The target was Carboxypeptidase regulatory-like domain protein.

Target sequence: MAKTWLFAALLAFAFVGGCLNQEVSSEKGFLEGKVTIGPICPVERPDVPCPVPPEAYEARKVLVYAADKTNLVAEVHIDNSTGMYQTQLSPGVYVVDVTHSGVGGARSLPAQVTVESNKTVILDIDVDTGIR

Starting nanobody, numbered sequentially along the chain: QVQLVESGGGLVQAGGSLRLSCAASRSISSINTVGWYRQAPGKQRELVADISMLDRTDYADSVKGRFTIARDNAKNTAYLQMNSLKPEDTAVYYCNAYDSQSDDGDLWGQGTQVTVSS

All structures and effects on binding described here were computed with a model, not measured.

## Trial 1

With S30→H in the binder's CDR1 and D106→S in its CDR3, predicted affinity fell sharply against the parent, which here was the starting design. S30 had only grazed target Q112, but D106 had formed a salt bridge with target R107. The model could not place the variant reliably. Serine is short and uncharged, so losing the ion pair was a plausible cause, although the larger histidine may also have contributed.

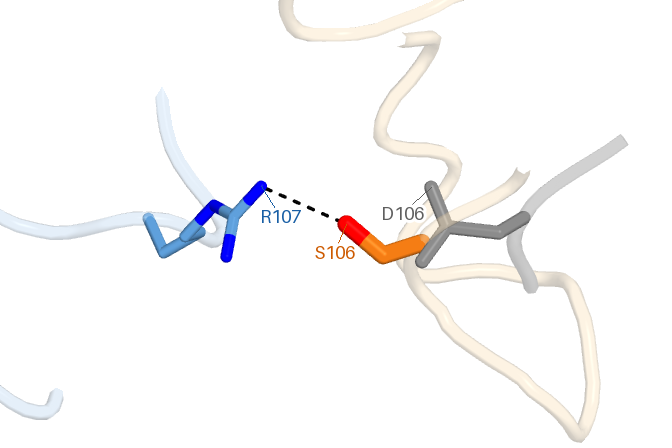
Binder D106→S beside target R107, with the old side chain in gray, the new one in orange and target residues in blue. In every panel, a dashed line is a polar contact in that particular model; a bond that most other predictions lack is treated as absent in the text.

## Trial 2

N32→L in CDR1 and Q101→A in CDR3 made a variant far inferior by the score. Binder N32 had hydrogen-bonded to the backbone of target S108 and P110, while Q101 had just brushed target Q112. No dependable complex emerged. Leucine is close to asparagine in size but its side chain cannot form hydrogen bonds, so it probably left the target's loop without a polar partner.

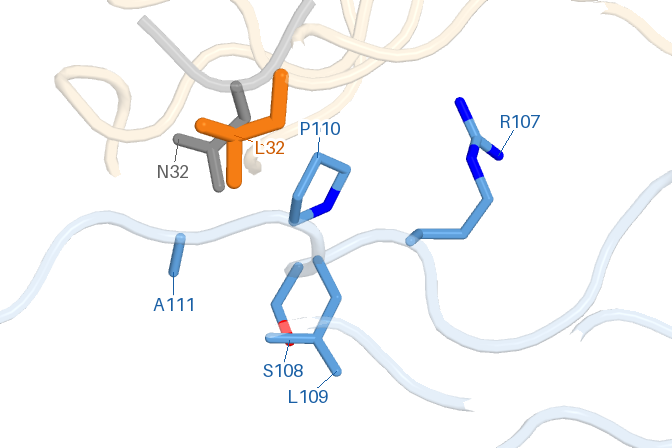
Binder N32→L beside target residues R107 to A111.

## Trial 3

Two neighbors in CDR2 changed together, M53→V and L54→N, and predicted affinity dropped steeply. Binder M53 had lain against target V95, P110, A111 and Q112, with a backbone hydrogen bond to K69. L54 had rested on target Y65, K69, V95, D97 and P110. The variant had no trustworthy pose. Valine has less reach than methionine and asparagine is polar, so either could have spoiled the cover over the nonpolar patch around V95 and P110.

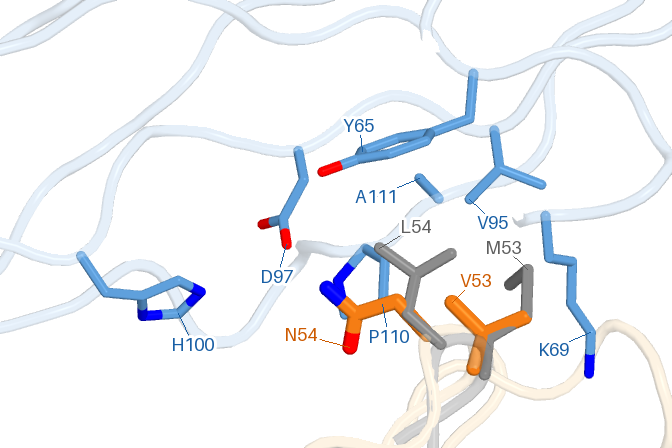
Binder M53→V and L54→N, overlaid on the parent's pose, with target Y65, K69, V95, D97, H100, P110 and A111.

## Trial 4

The CDR3 mutations S100→T and D103→K left predicted affinity essentially unchanged, and the parent was kept. Threonine sat against target S108 as serine had, keeping the hydroxyl and adding only a methyl group. Binder position 103 made no lasting contact with either side chain, which may explain why a charge reversal was tolerated there.

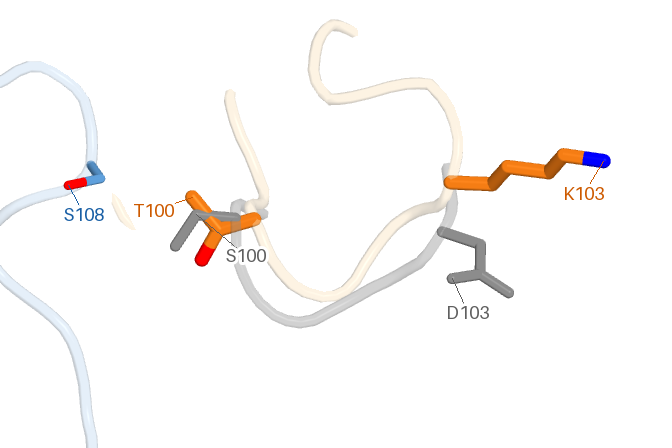
Binder S100→T and D103→K, with target S108.

## Trial 5

Pairing S30→G in CDR1 with Y98→W in CDR3 brought a large fall in predicted affinity. Binder Y98 had leaned on target R107, a pairing that suits an aromatic ring and an arginine, whereas S30 had made only glancing contact. The variant's position on the target was uncertain. Tryptophan is also aromatic, but its wider ring may not have fitted, and glycine may have loosened CDR1.

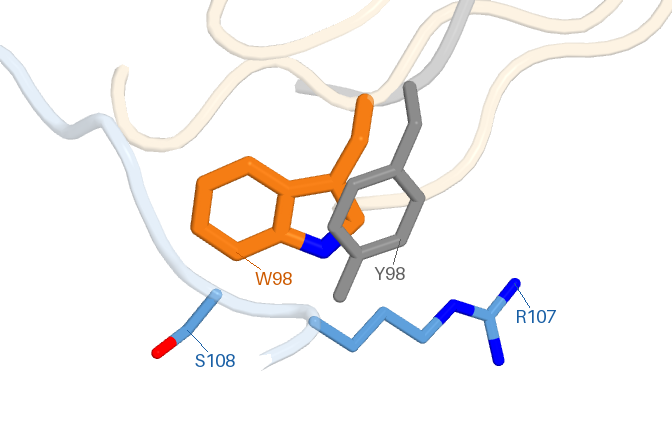
Binder Y98→W beside target R107 and S108.

## Trial 6

The variant carrying D55→S in CDR2 and D106→W in CDR3 was greatly inferior by the score. Binder D55 had no persistent contact with the target, while D106 was the charged partner of target R107. No reliable pose was found. Both small serine and bulky tryptophan at 106 had now accompanied large predicted losses, which pointed toward the missing negative charge more than toward size.

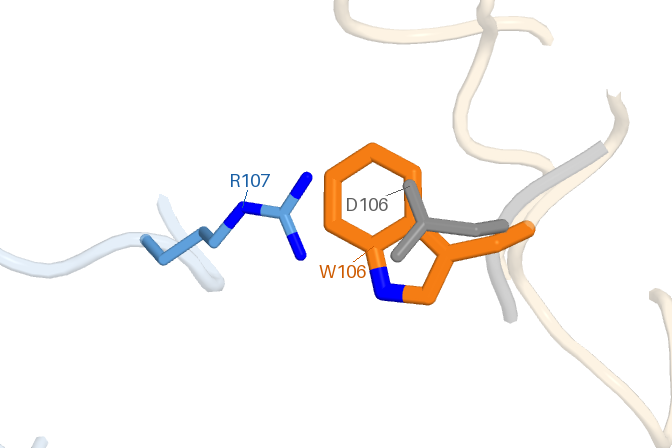
Binder D106→W, overlaid on the parent's pose, with target R107.

## Trial 7

When S30→R was combined with Y98→W, predicted affinity fell a long way, and the model settled on no convincing complex. Tryptophan had again replaced the binder tyrosine that lay against target R107, making it the common suspect with trial 5. Position 30 changed both times, however, and an arginine there could have been repelled by the nearby target K69.

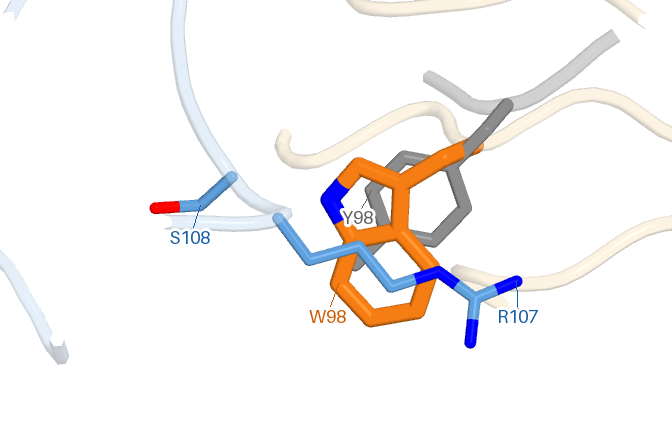
Binder Y98→W with target R107 and S108.

## Trial 8

M53→P in CDR2 and D106→T in CDR3 gave a design far inferior to the parent by the score. The variant could not be positioned with confidence, and both sides of the interface had been altered. Proline constrains the backbone, which at binder M53 had bonded to target K69, and it lacks methionine's reach across V95 and P110. Threonine cannot form the salt bridge to target R107. Either change might have been enough.

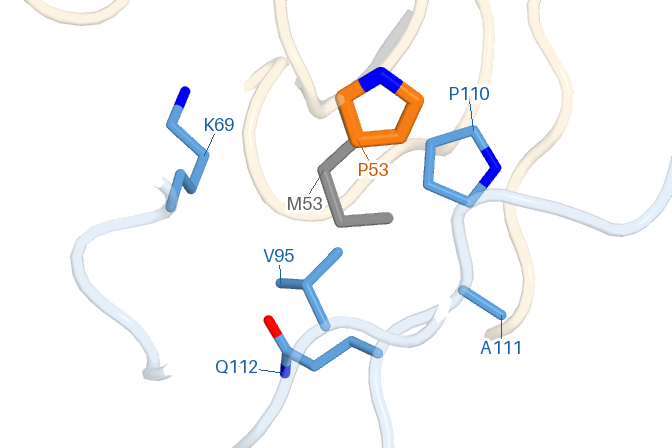
Binder M53→P, overlaid on the parent's pose, with target K69, V95, P110, A111 and Q112.

## Trial 9

With S30→N in CDR1 and S100→T in CDR3, predicted affinity rose, and the variant became the parent. Where serine had only grazed target Q112, binder N30 rested against it and hydrogen-bonded to both Q112 and K69. Binder M53 also gained packing against K69, while T100 kept the contact with target S108. Asparagine's amide reaches farther than serine's hydroxyl and can both donate and accept hydrogen bonds. The new contacts and the neutral result of trial 4 made N30 the likelier source of the gain, though it was not tested alone.

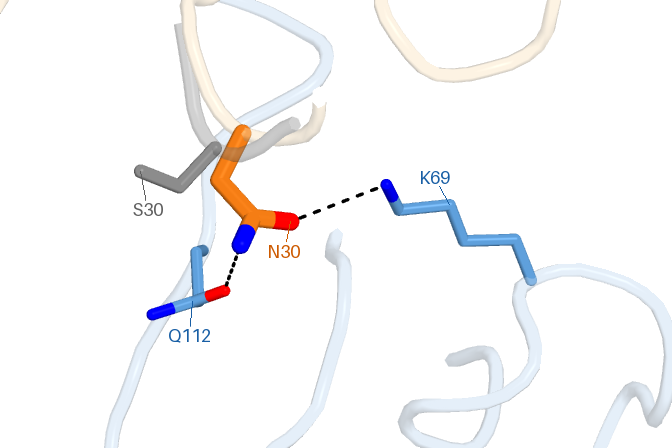
Binder S30→N with target K69 and Q112.

## Trial 10

N32→S in CDR1 together with L54→Y in CDR2 sent predicted affinity far below the new parent's, and no credible pose remained. Serine is polar but may have been too short to make binder N32's bonds to the backbone of target S108 and P110. Tyrosine may have been too large for the space that L54 filled among target Y65, V95 and P110. The two effects could not be separated.

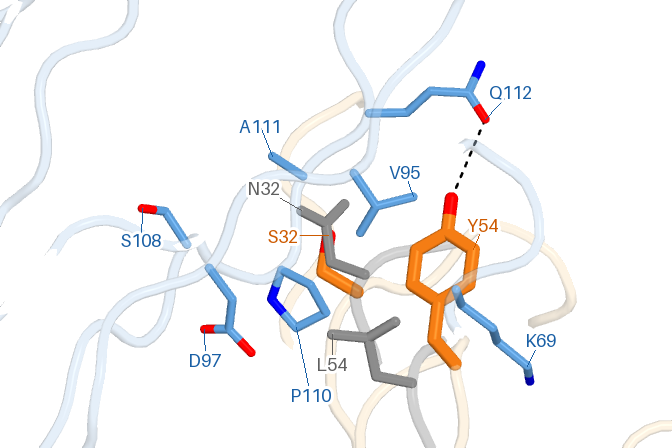
Binder L54→Y and N32→S with target K69, V95, D97, S108, P110, A111 and Q112.

## Trial 11

The combination of N30→D in CDR1 and S52→R in CDR2 was inferior by the score, by a wide margin. The model gave no reliable placement. Binder S52 had sat against target P110, where a long arginine could have been crowded and would have brought positive charge toward target R107. Aspartate at 30 might still have paired with target K69, but it lacks the hydrogen-bond donor that asparagine could offer Q112.

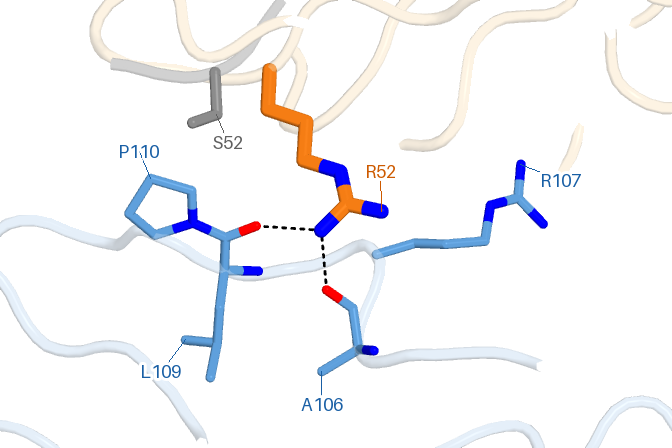
Binder S52→R with target A106, R107, L109 and P110.

## Trial 12

Predicted affinity fell with L54→I in CDR2 and the CDR3 reversion T100→S, so the parent stayed. Isoleucine touched the same target residues as leucine had, and S100 still met target S108. The losses were elsewhere: binder N30 no longer bonded to or rested on target Q112, and M53 lost its packing against K69. Isoleucine branches closer to the backbone and may have shifted the neighboring residues, but a contribution from the reversion could not be excluded.

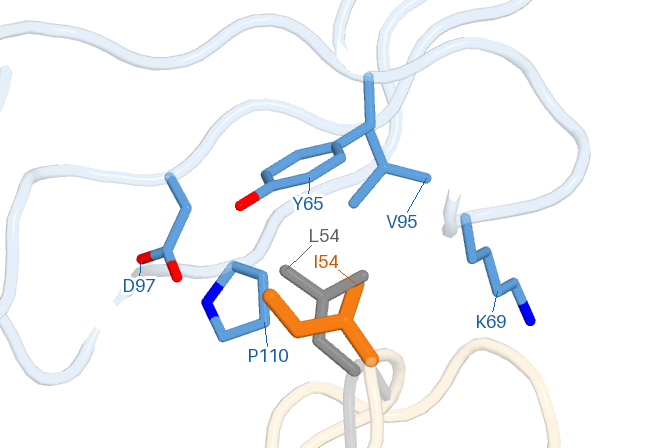
Binder L54→I with target Y65, K69, V95, D97 and P110.

## Trial 13

T33→S in CDR1 and S102→R in CDR3 produced a variant superior by the score, and both mutations were carried forward. Neither binder position held a stable contact with the target before or after, so the contacts did not explain the gain. An indirect effect on loop shape was possible.

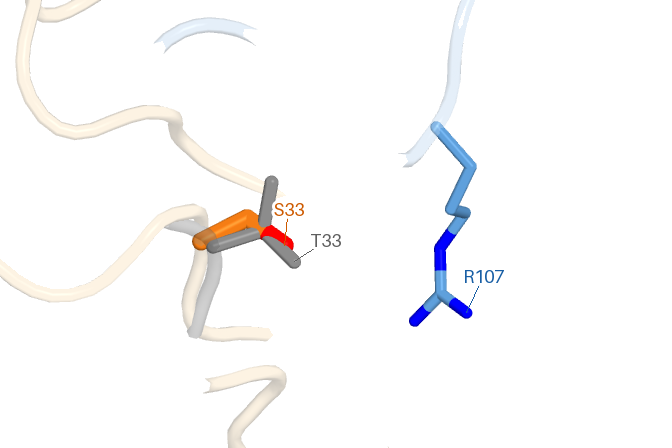
Binder T33→S with target R107.

## Trial 14

After S29→E in CDR1 and G105→P in CDR3, predicted affinity rose, and this variant replaced the parent. Binder S29 had hydrogen-bonded to target K69 through the backbone, and E29 formed a salt bridge with that lysine instead. Glutamate's length and negative charge suit such a partner. Position 105 had no lasting target contact as either residue, but proline may have stiffened the loop next to binder D106, so the gain could not be assigned to the salt bridge alone.

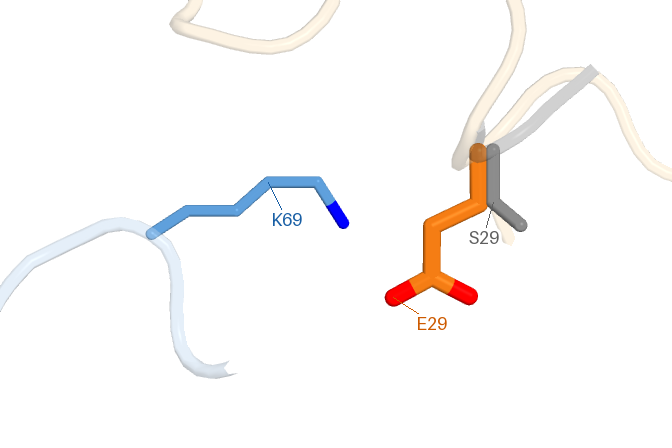
Binder S29→E with target K69.

## Trial 15

M53→E in CDR2 and T100→Y in CDR3 caused a steep fall in predicted affinity, and the parent was retained. Binder M53 had covered target K69, V95, P110 and A111, and T100 had sat against target S108. The variant's pose was unreliable. Despite the nearby lysine, glutamate probably suited this largely nonpolar patch poorly, and tyrosine may have been too bulky where serine and threonine had both fitted.

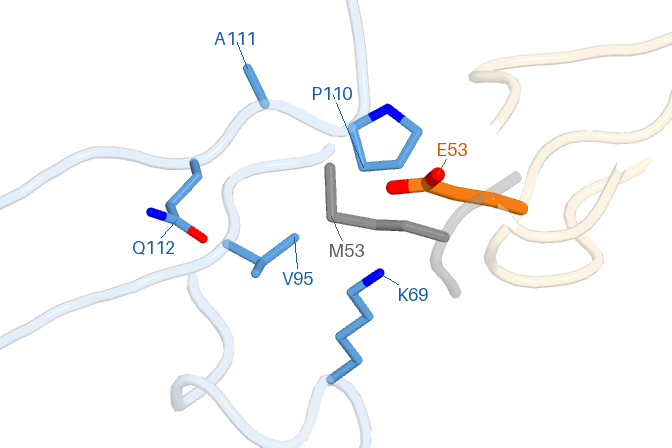
Binder M53→E with target K69, V95, P110, A111 and Q112.

## Final design

The best design came from trial 14 and carried S29→E, S30→N, T33→S, S100→T, S102→R and G105→P. It was far superior to the start by the score, and its interface was predicted with confidence.

Final sequence: QVQLVESGGGLVQAGGSLRLSCAASRSIENINSVGWYRQAPGKQRELVADISMLDRTDYADSVKGRFTIARDNAKNTAYLQMNSLKPEDTAVYYCNAYDTQRDDPDLWGQGTQVTVSS

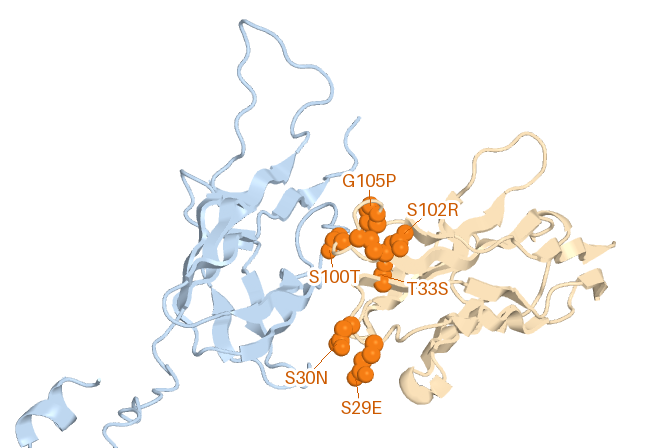
The whole final complex, with the target in pale blue, the binder in pale orange and the side chains that differ from the start as orange spheres.

## What the predictions favored

The predictions favored nonpolar cover for target V95 and P110, supplied by binder M53 and L54 with a small S52 beside them. Next to this patch, binder N32 bonded to the backbone of target S108 and P110, and R56 formed a salt bridge with target D97 while lying against H100. Target R107 was held by the acidic D106, the ring of Y98, and hydrogen bonds from N96 and the framework residue Y37. Positions 37, 56 and 96 were never varied. At target K69 and Q112, the favored binder offered an acid at 29 and an amide at 30, and a small hydroxyl side chain at 100 suited target S108.

The predictions argued against removing the charge at binder position 106, replacing N32, putting polar, branched-at-the-backbone or rigid residues at 53 and 54, and adding bulk at 52, 54, 98 or 100. Every trial changed two residues, so these preferences were inferences from paired mutations. The gains in predicted affinity all came from keeping the central contacts and changing residues around them.